The target is a DUF1398 family protein from Actinospica.

Target sequence: MTAHELVAAAQQRGFAARPKVEGFPYLAEALRAAGVLRHEFLVPTATSLYTTTAGSAVLPSGRPVVTEPADVPAWNRSALLTAIEADKQGGEFPDFVAACWNAGVTRWIIDTAERTCTYVGGTEDDRYVENYPAVELP

Starting nanobody, numbered sequentially along the chain: QVQLQESGGGLVQAGGSLRLSCVASGRSISDYYMVWFRQAPGKERKFVAAIFFSLTYYAESVKGRFTISRDNAKNTVHLQMNSLKPEDTAVYYCHSETERRWRDYWGKGTQVTVSS

Co-folded model of the target and the binder:
């Protein structure tokens, strides 16, 4: 099984297992259980890199935010926290990606073992770590 | 507010066909995974098919018989179901989600009943 097939199969299981609300931890656990170690989302291009026990896979994951050369915006933790809260309240994903970019986020990294999502920006000091709960797949 | 409305279910004999539709409002489907699930009485919801950009995914039990498609201009996802079997009997749900944040939107479902 190739890496992108492993990811696709895990996504299908995660989609099937998710409750109607707060389903992200269930998708993340399905990915972990299938052997996905890390998911990195590159904000300007809206692309995903999955690191798995079967190798790595790149998936297109949305419409690019950046289509012309641009500097990374200044890190703005308050704007990032606002974007995260809006997303939790049912905001649209493309708006979340754009808000992250405008807050200075270049990528976020989901570690399935630690159950963290780490937002990073243009410098080493630009970091914010969010945790998500452990769940059991049905 | 995001709303999903399924239609096209009904009673059909084995071997027949149905075409389900899911019309979305409050959200552009072109930016999201759009997913069909089904739930038979007393059972868990099961994945049927998904579409994201040009990528399509199918449960093994429906490959070759079901086709998912979308019409972005009408903000609508379709599920063409051919060669229907009694085990396809279920409520079919349309679902919209992202990889990252998990504010999921579900339709109310449409009943598909396949008689022998």
């Amino acid at each position: 099984m190739t890496a992108h097939e492993l990811v696709a199969a895990a996504q299908q299981r995660g989609f099937a297992a998710r409750p109607k609300v707060e389903g992200f931890p269930y998708l993340a656990e399905a990915l972990r259980a299938a052997g996905v170690l890390r998911h990195e989302f590159l904000v300007p291009t809206a692309t995903s890199l999955y690191t798995t026990t079967a190798g790595s896979a790149v998936l297109p994951s949305g419409r690019p935010v950046v289509t012309e050369p641009a500097d990374v915006p200044a890190w703005n933790r308050s704007a990032l926290l606002t974007a995260i809260e809006a997303d939790k309240q049912g905001g649209e994903f493309p708006d979340f990606v754009a808000a992250c970019w405008n807050a200075g986020v270049t990528r976020w990294i989901i570690d399935t073992a630690e159950r963290t999502c780490t937002y990073v920006g243009g410098t080493e000091d630009d970091r914010y770590v969010e945790n998500y709960p452990a769940v059991e797949l049905p | 507010q995001v709303q999903l409305q399924e239609s096209g279910g009904g009673l059909v004999q084995a071997g027949g066909s149905l075409r389900l539709s899911c019309v979305a409002s409050g959200r552009s489907i072109s930016d999201y995974y759009m997913v069909w699930f089904r739930q038979a009485p007393g059972k868990e919801r099961k994945f049927v098919a998904a579409i994201f950009f040009s990528l399509t995914y199918y449960a093994e039990s429906v490959k070759g018989r079901f086709t998912i498609s979308r019409d972005n201009a009408k903000n609508t996802v379709h599920l063409q179901m051919n060669s229907l079997k009694p085990e396809d009997t279920a409520v079919y749900y349309c679902h919209s989600e992202t990889e990252r944040r998990w504010r999921d939107y579900w339709g109310k479902g449409t009943q598909v009943t396949v008689s022998s």

All structures and binding effects reported here are computed predictions, and none has been measured.

## Mutant 1: Y58S

Computationally, the binder carrying Y58S binds comparably to the starting design. Neither tyrosine nor serine makes a lasting target contact at this CDR2 position, which suggests that the ring is dispensable. The parent sequence, meaning the best design so far, stays unchanged.

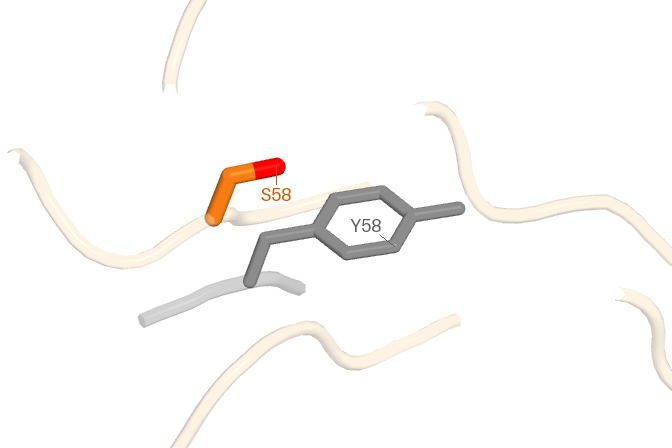
Y58S, with the old side chain gray and the new one orange; target residues are blue in the close-ups, but none is near enough to appear here. Here and below, any dashes link polar atoms that lie close in one sampled model; the description keeps to bonds found in a majority of the models.

## Mutant 2: Y57W

The Y57W mutant is predicted to gain a great deal of affinity for the target. In CDR2, Tyr57 rests against Ala8 and Gln12 on a target helix. Tryptophan keeps those contacts, extends to target Gln11 and Phe15, and hydrogen bonds to the Ala8 backbone. The larger indole probably helps by covering more of the helix while supplying an NH donor.

Elsewhere, binder Glu44 gains a salt bridge to target Lys20, binder Phe37 shifts from target Ala16 to Arg18, and binder Trp102 leaves target Phe24. Y57W is carried forward.

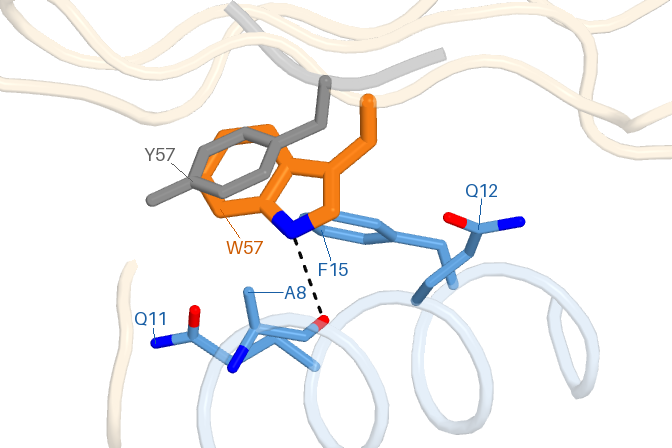
Y57W beside target Ala8, Gln11, Gln12 and Phe15.

## Mutant 3: L55R and R100F

It seems from the prediction that L55R and R100F, placed together in the parent sequence, are favorable to binding. In CDR2, Leu55 only grazes target Leu59, whereas arginine lies against it and hydrogen bonds to target Gln11. In CDR3, Arg100 leans on target Trp108, and phenylalanine adds target His39, Phe93 and Ile110, a largely nonpolar patch that plausibly suits an aromatic ring.

Both swaps are carried forward. Neither is tested alone, so the credit belongs to the pair.

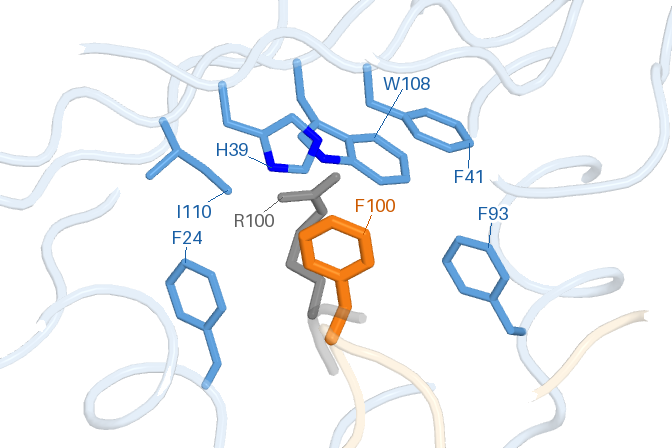
R100F among target Phe24, His39, Phe41, Phe93, Trp108 and Ile110.

## Mutant 4: W57F

W57F on the binder sends predicted binding sharply down from the parent sequence. Phenylalanine touches target Ala8 but cannot donate a hydrogen bond to its backbone, and it gives up tryptophan's packing with target Gln11, Gln12 and Phe15. New hydrogen bonds elsewhere do not compensate. With tyrosine also inferior here, the indole's size, its donor or both appear to matter. Trp57 stays.

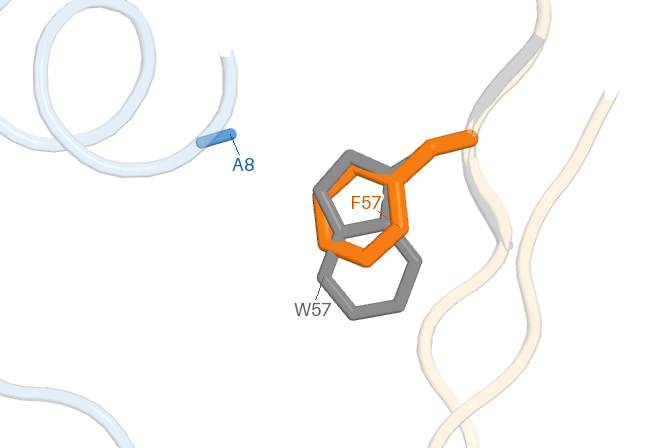
W57F near target Ala8, with the old binder laid onto the new pose.

## Mutant 5: Y32H

After Y32H, the binder is expected to show a large loss in affinity relative to the parent sequence. Tyr32 in CDR1 hydrogen bonds to target Glu92 and the Phe93 backbone while nestling against Phe93 and Pro94. The mutant cannot be placed reliably on the target, so its contacts are unknown. Histidine may be too short to reproduce this mix of bonding and packing, and the swap is dropped.

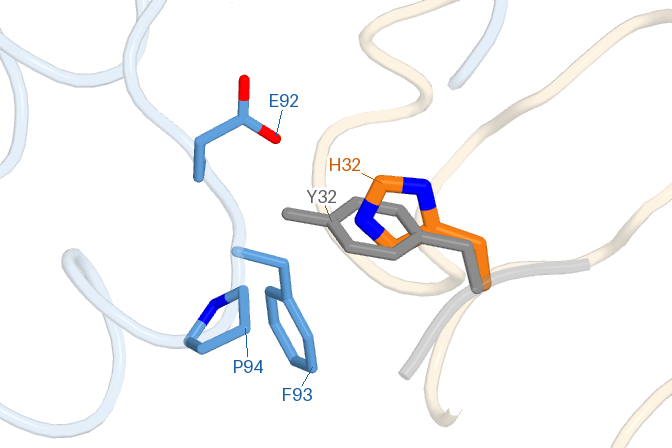
Y32H with target Glu92, Phe93 and Pro94.

## Mutant 6: F53G

As for the F53G mutant, it is modelled as binding the target far worse. Phe53 in CDR2 covers target Pro60, Ser61 and Gly62, where a strand runs into a loop, and glycine keeps no stable contact there. The salt bridge from binder Glu44 to target Lys20 also disappears. Losing the ring's surface is the likely cost, perhaps compounded by a more flexible backbone. Phe53 is retained.

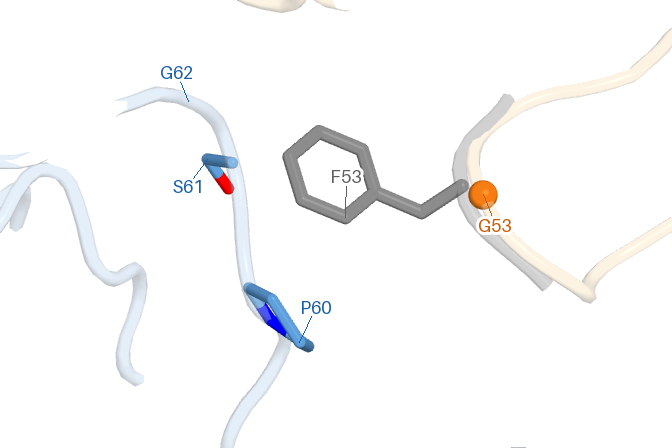
F53G beside target Pro60, Ser61 and Gly62.

## Mutant 7: D31K

Computationally, the binder carrying D31K compares very unfavorably with the parent sequence. Asp31 in CDR1 forms a salt bridge with target Arg63 and sits against target Pro94. Lysine would put a positive charge beside that arginine, so repulsion is a reasonable explanation, although the mutant yields no trustworthy complex in which to check it. The swap is discarded.

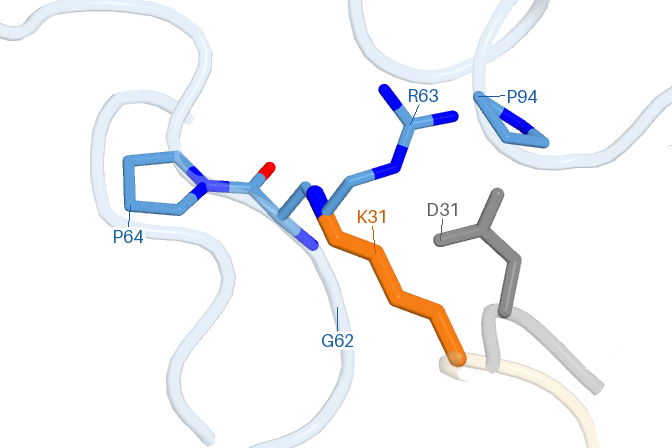
D31K laid onto the earlier design's pose, with target Gly62, Arg63, Pro64 and Pro94.

## Mutant 8: R103P

The R103P mutant is predicted to lose much of its affinity. Arg103 in CDR3 hydrogen bonds to the backbone of target Gln89 and lies against Gly90, while proline only brushes target Asp87 and Gly90. Farther away, binder Val35, Glu44 and Arg45 lose interactions with target Phe15, Lys20 and Pro19, respectively. Besides removing a donor, proline may constrain the loop and alter how the binder sits. Arg103 stays.

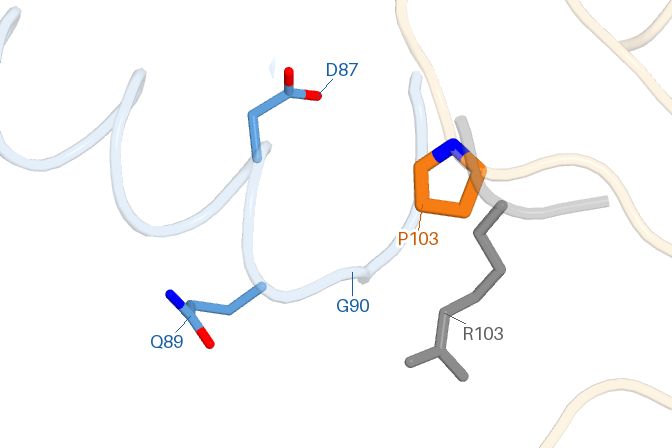
R103P near target Asp87, Gln89 and Gly90.

## Mutant 9: R101I

It seems that R101I, placed in the parent sequence, is inconsequential for predicted binding. Arg101 in CDR3 forms a salt bridge with target Asp87 and contacts target Phe93. Isoleucine keeps only the Phe93 contact. The salt bridge may be worth little overall, or new packing by binder Trp57 and Trp102 may offset its loss. The swap is not adopted.

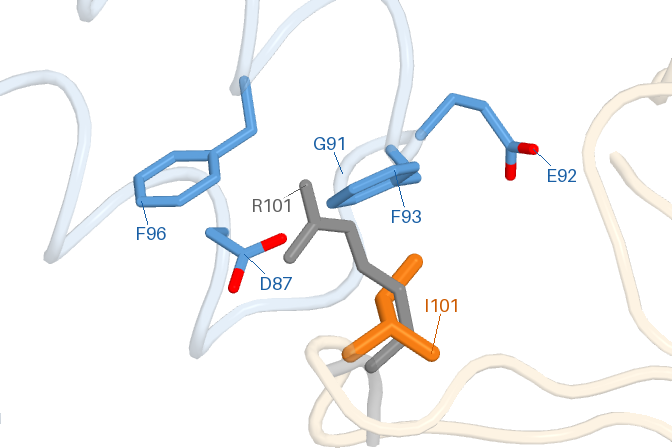
R101I with target Asp87, Gly91, Glu92, Phe93 and Phe96.

## Mutant 10: D104R

With D104R on the binder, computed binding is far down against the parent sequence. Asp104 in CDR3 sits near the like charge of target Glu22, and arginine turns that encounter into a salt bridge.

The apparent cost lies in CDR1: Arg27 loses its salt bridge to target Glu92, gaining one to target Asp95, and Tyr32 loses its hydrogen bond and packing with target Phe93. The long side chain may satisfy a local charge by displacing more valuable contacts. The parent sequence is unchanged.

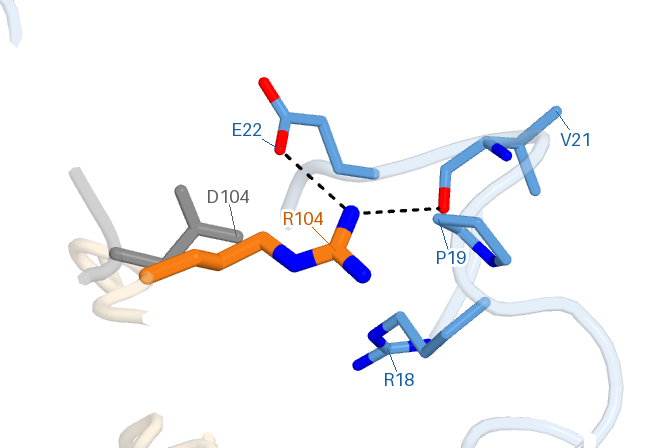
D104R beside target Arg18, Pro19, Val21 and Glu22.

## Mutant 11: R101D

After R101D, the binder is expected to roughly match the parent sequence in affinity. Aspartate gives up arginine's salt bridge to target Asp87 and its contact with target Phe93, and places a negative charge near Asp87. These changes would suggest a penalty, so they do not explain the result. Taken with isoleucine, it implies that charge matters little here. Arg101 remains.

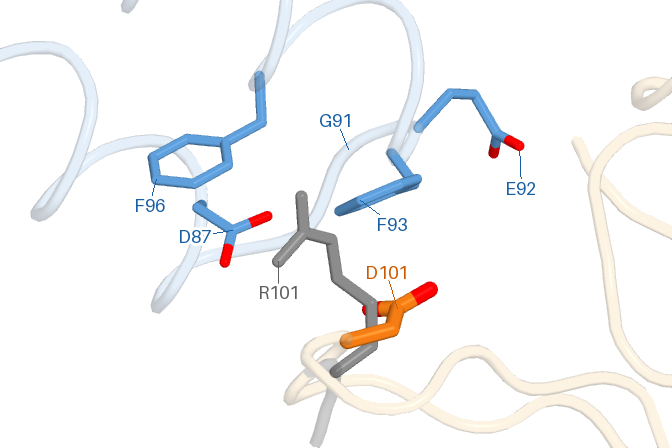
R101D with target Asp87, Gly91, Glu92, Phe93 and Phe96.

## Mutant 12: D31H

For the D31H mutant, the prediction is that it binds the target far worse. The swap removes the carboxylate that pairs with target Arg63, and no dependable binding arrangement emerges. Histidine is mostly neutral, so repulsion alone is unlikely to explain both this result and that of lysine. Their shared problem is more probably the lost salt bridge, or extra bulk beside target Pro94. Asp31 is kept.

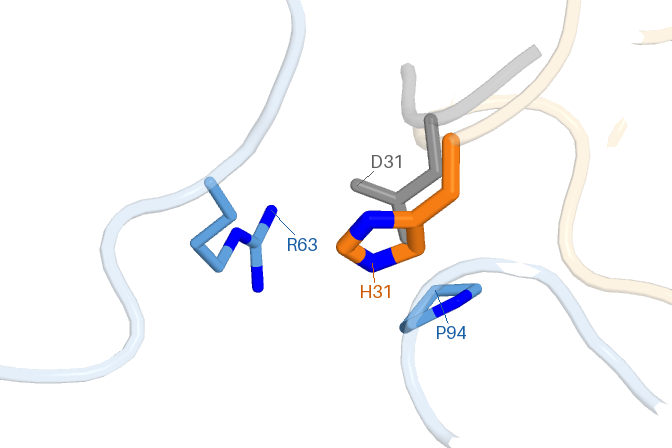
D31H near target Arg63 and Pro94.

## Mutant 13: D104G

Computationally, the binder carrying D104G compares favorably with the parent sequence. Glycine makes only glancing contact with target Glu22 but removes the negative charge beside it. Binder Trp106 now hydrogen bonds to Glu22, although binder Arg103 loses its packing with target Gly90.

Arginine also removes the repulsion yet fares badly, so the benefit probably depends on doing so without adding bulk. Glycine's backbone freedom may help too. D104G joins the parent sequence.

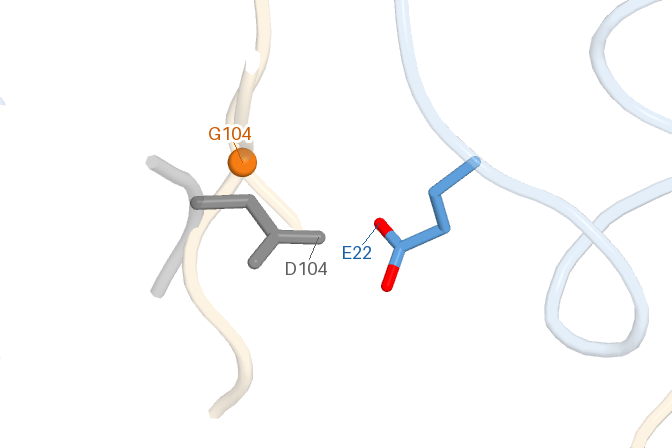
D104G beside target Glu22.

## Mutant 14: F53K

The F53K mutant is predicted to lose affinity for the target. Binder Phe53 rests on target Pro60 and Gly62, which lysine merely skims, and the hydrogen bond from binder Trp106 to target Glu22 is also lost. As with glycine, the likely deficit is a broad, flat surface to lay over this stretch of the target. The swap is dropped.

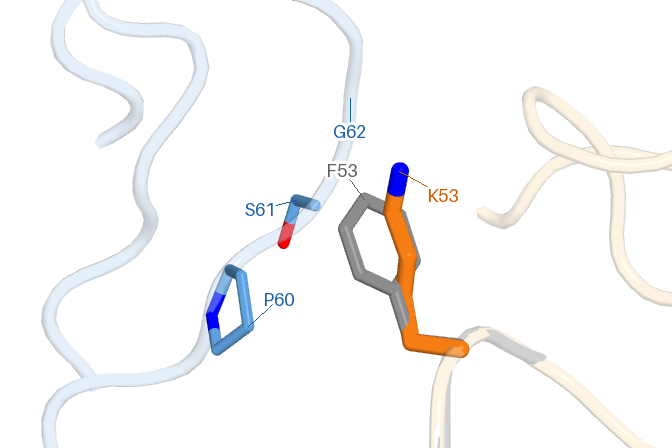
F53K with target Pro60, Ser61 and Gly62.

## Mutant 15: R101Q

In the parent sequence, R101Q seems to make little difference to computed binding. Glutamine replaces the salt bridge to target Asp87 with a hydrogen bond, bonds to the backbone of target Gly91 and touches target Phe93. Its own backbone pairs with that of target Phe24, while binder Trp106 loses its bond to target Glu22. A richer set of local contacts thus brings no clear advantage at this apparently tolerant position, and Arg101 stays.

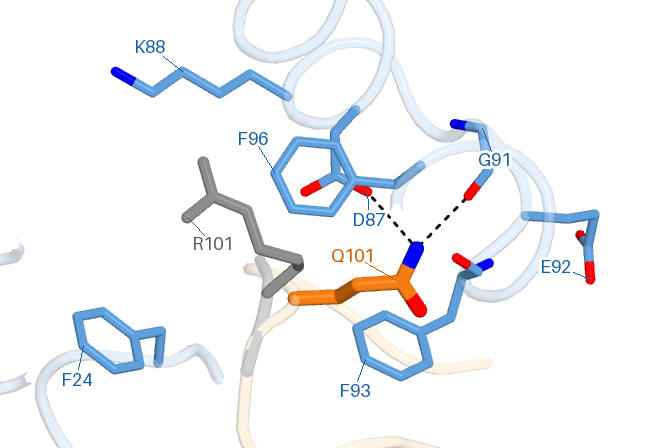
R101Q among target Phe24, Asp87, Lys88, Gly91, Glu92, Phe93 and Phe96.

## Mutant 16: E97L

E97L on the binder moves predicted binding up from the parent sequence. Glu97 in CDR3 forms a salt bridge with target Arg18 but also lies near the like charge of target Glu22. Leucine instead settles against target Phe15, and binder His95 takes over Arg18 with packing and a hydrogen bond.

Binder Phe37 replaces Trp106 against target Pro19, and binder Phe100 loses touch with target His39 and Phe41. The gain plausibly comes from covering Phe15 and easing repulsion while Arg18 still has a partner. E97L is carried forward.

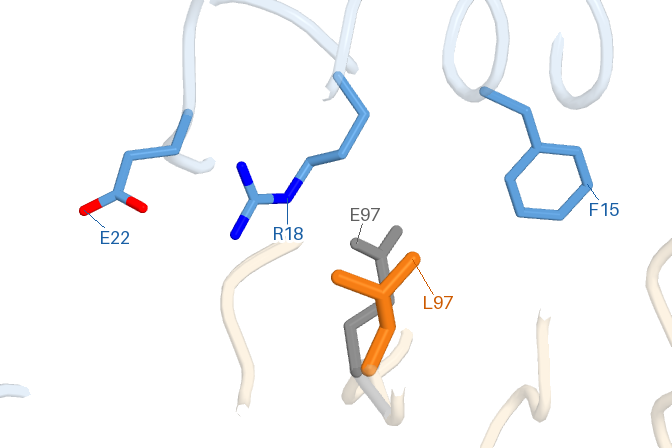
E97L beside target Phe15, Arg18 and Glu22.

## Mutant 17: V35W

After V35W, the binder is expected to show a steep loss in affinity relative to the parent sequence. Binder Val35 contacts target Phe15, which binder Trp57 and Leu97 also flank. The mutant has no reliable placement on the target, so the cause is uncertain, but a tryptophan probably overfills a space that accommodates valine. Val35 is retained.

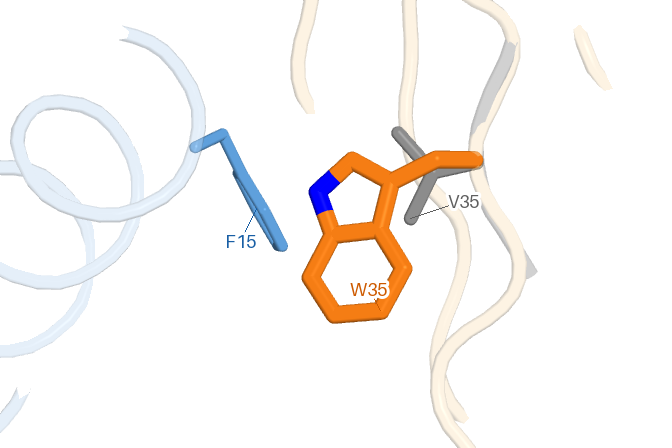
V35W laid onto the earlier design's pose, next to target Phe15.

## The resulting design

The best design overall is mutant 16, which carries L55R, Y57W, E97L, R100F and D104G. It is predicted to bind far better than the starting nanobody, and its interface is modelled with confidence.

Final sequence: QVQLQESGGGLVQAGGSLRLSCVASGRSISDYYMVWFRQAPGKERKFVAAIFFSRTWYAESVKGRFTISRDNAKNTVHLQMNSLKPEDTAVYYCHSLTEFRWRGYWGKGTQVTVSS

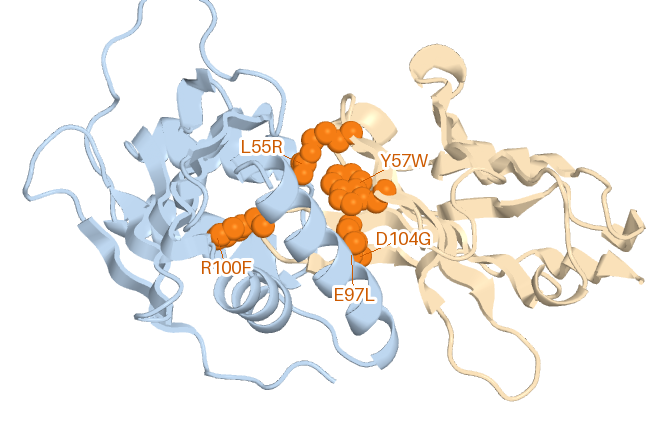
The whole final complex, with the target pale blue, the binder pale orange and the side chains that differ from the start as orange spheres.

## What this target wants from a binder

The predictions favor close coverage of the target helix around Phe15. Tryptophan at binder position 57 gives the largest gain, spanning target Ala8 to Phe15 and donating a backbone hydrogen bond. Binder Tyr33, Val35, Phe47, Ala50 and Leu97 complete the surroundings of Phe15, with leucine preferred to glutamate at 97 and compact valine to tryptophan at 35.

At the target's loops, the predictions favor keeping binder Asp31 opposite target Arg63, binder Tyr32 against target Glu92 to Pro94, the ring of binder Phe53 over target Pro60 to Gly62, and arginine over proline at binder position 103. Binder Arg55, reaching target Gln11, and binder Phe100, against target Phe93 and Trp108, are supported only as a pair. Near target Glu22, small, uncharged glycine is the best residue tried at binder position 104.

The swaps to avoid, on these predictions, are a smaller ring at binder position 57, lysine or histidine at 31, histidine at 32, loss of the ring at 53, great bulk at 35, proline at 103 and arginine at 104. Binder position 101 accepts nonpolar, acidic and neutral polar replacements with little computed effect. A salt bridge alone is therefore a poor guide on this target, and each is best judged by what happens to the rest of the modelled interface.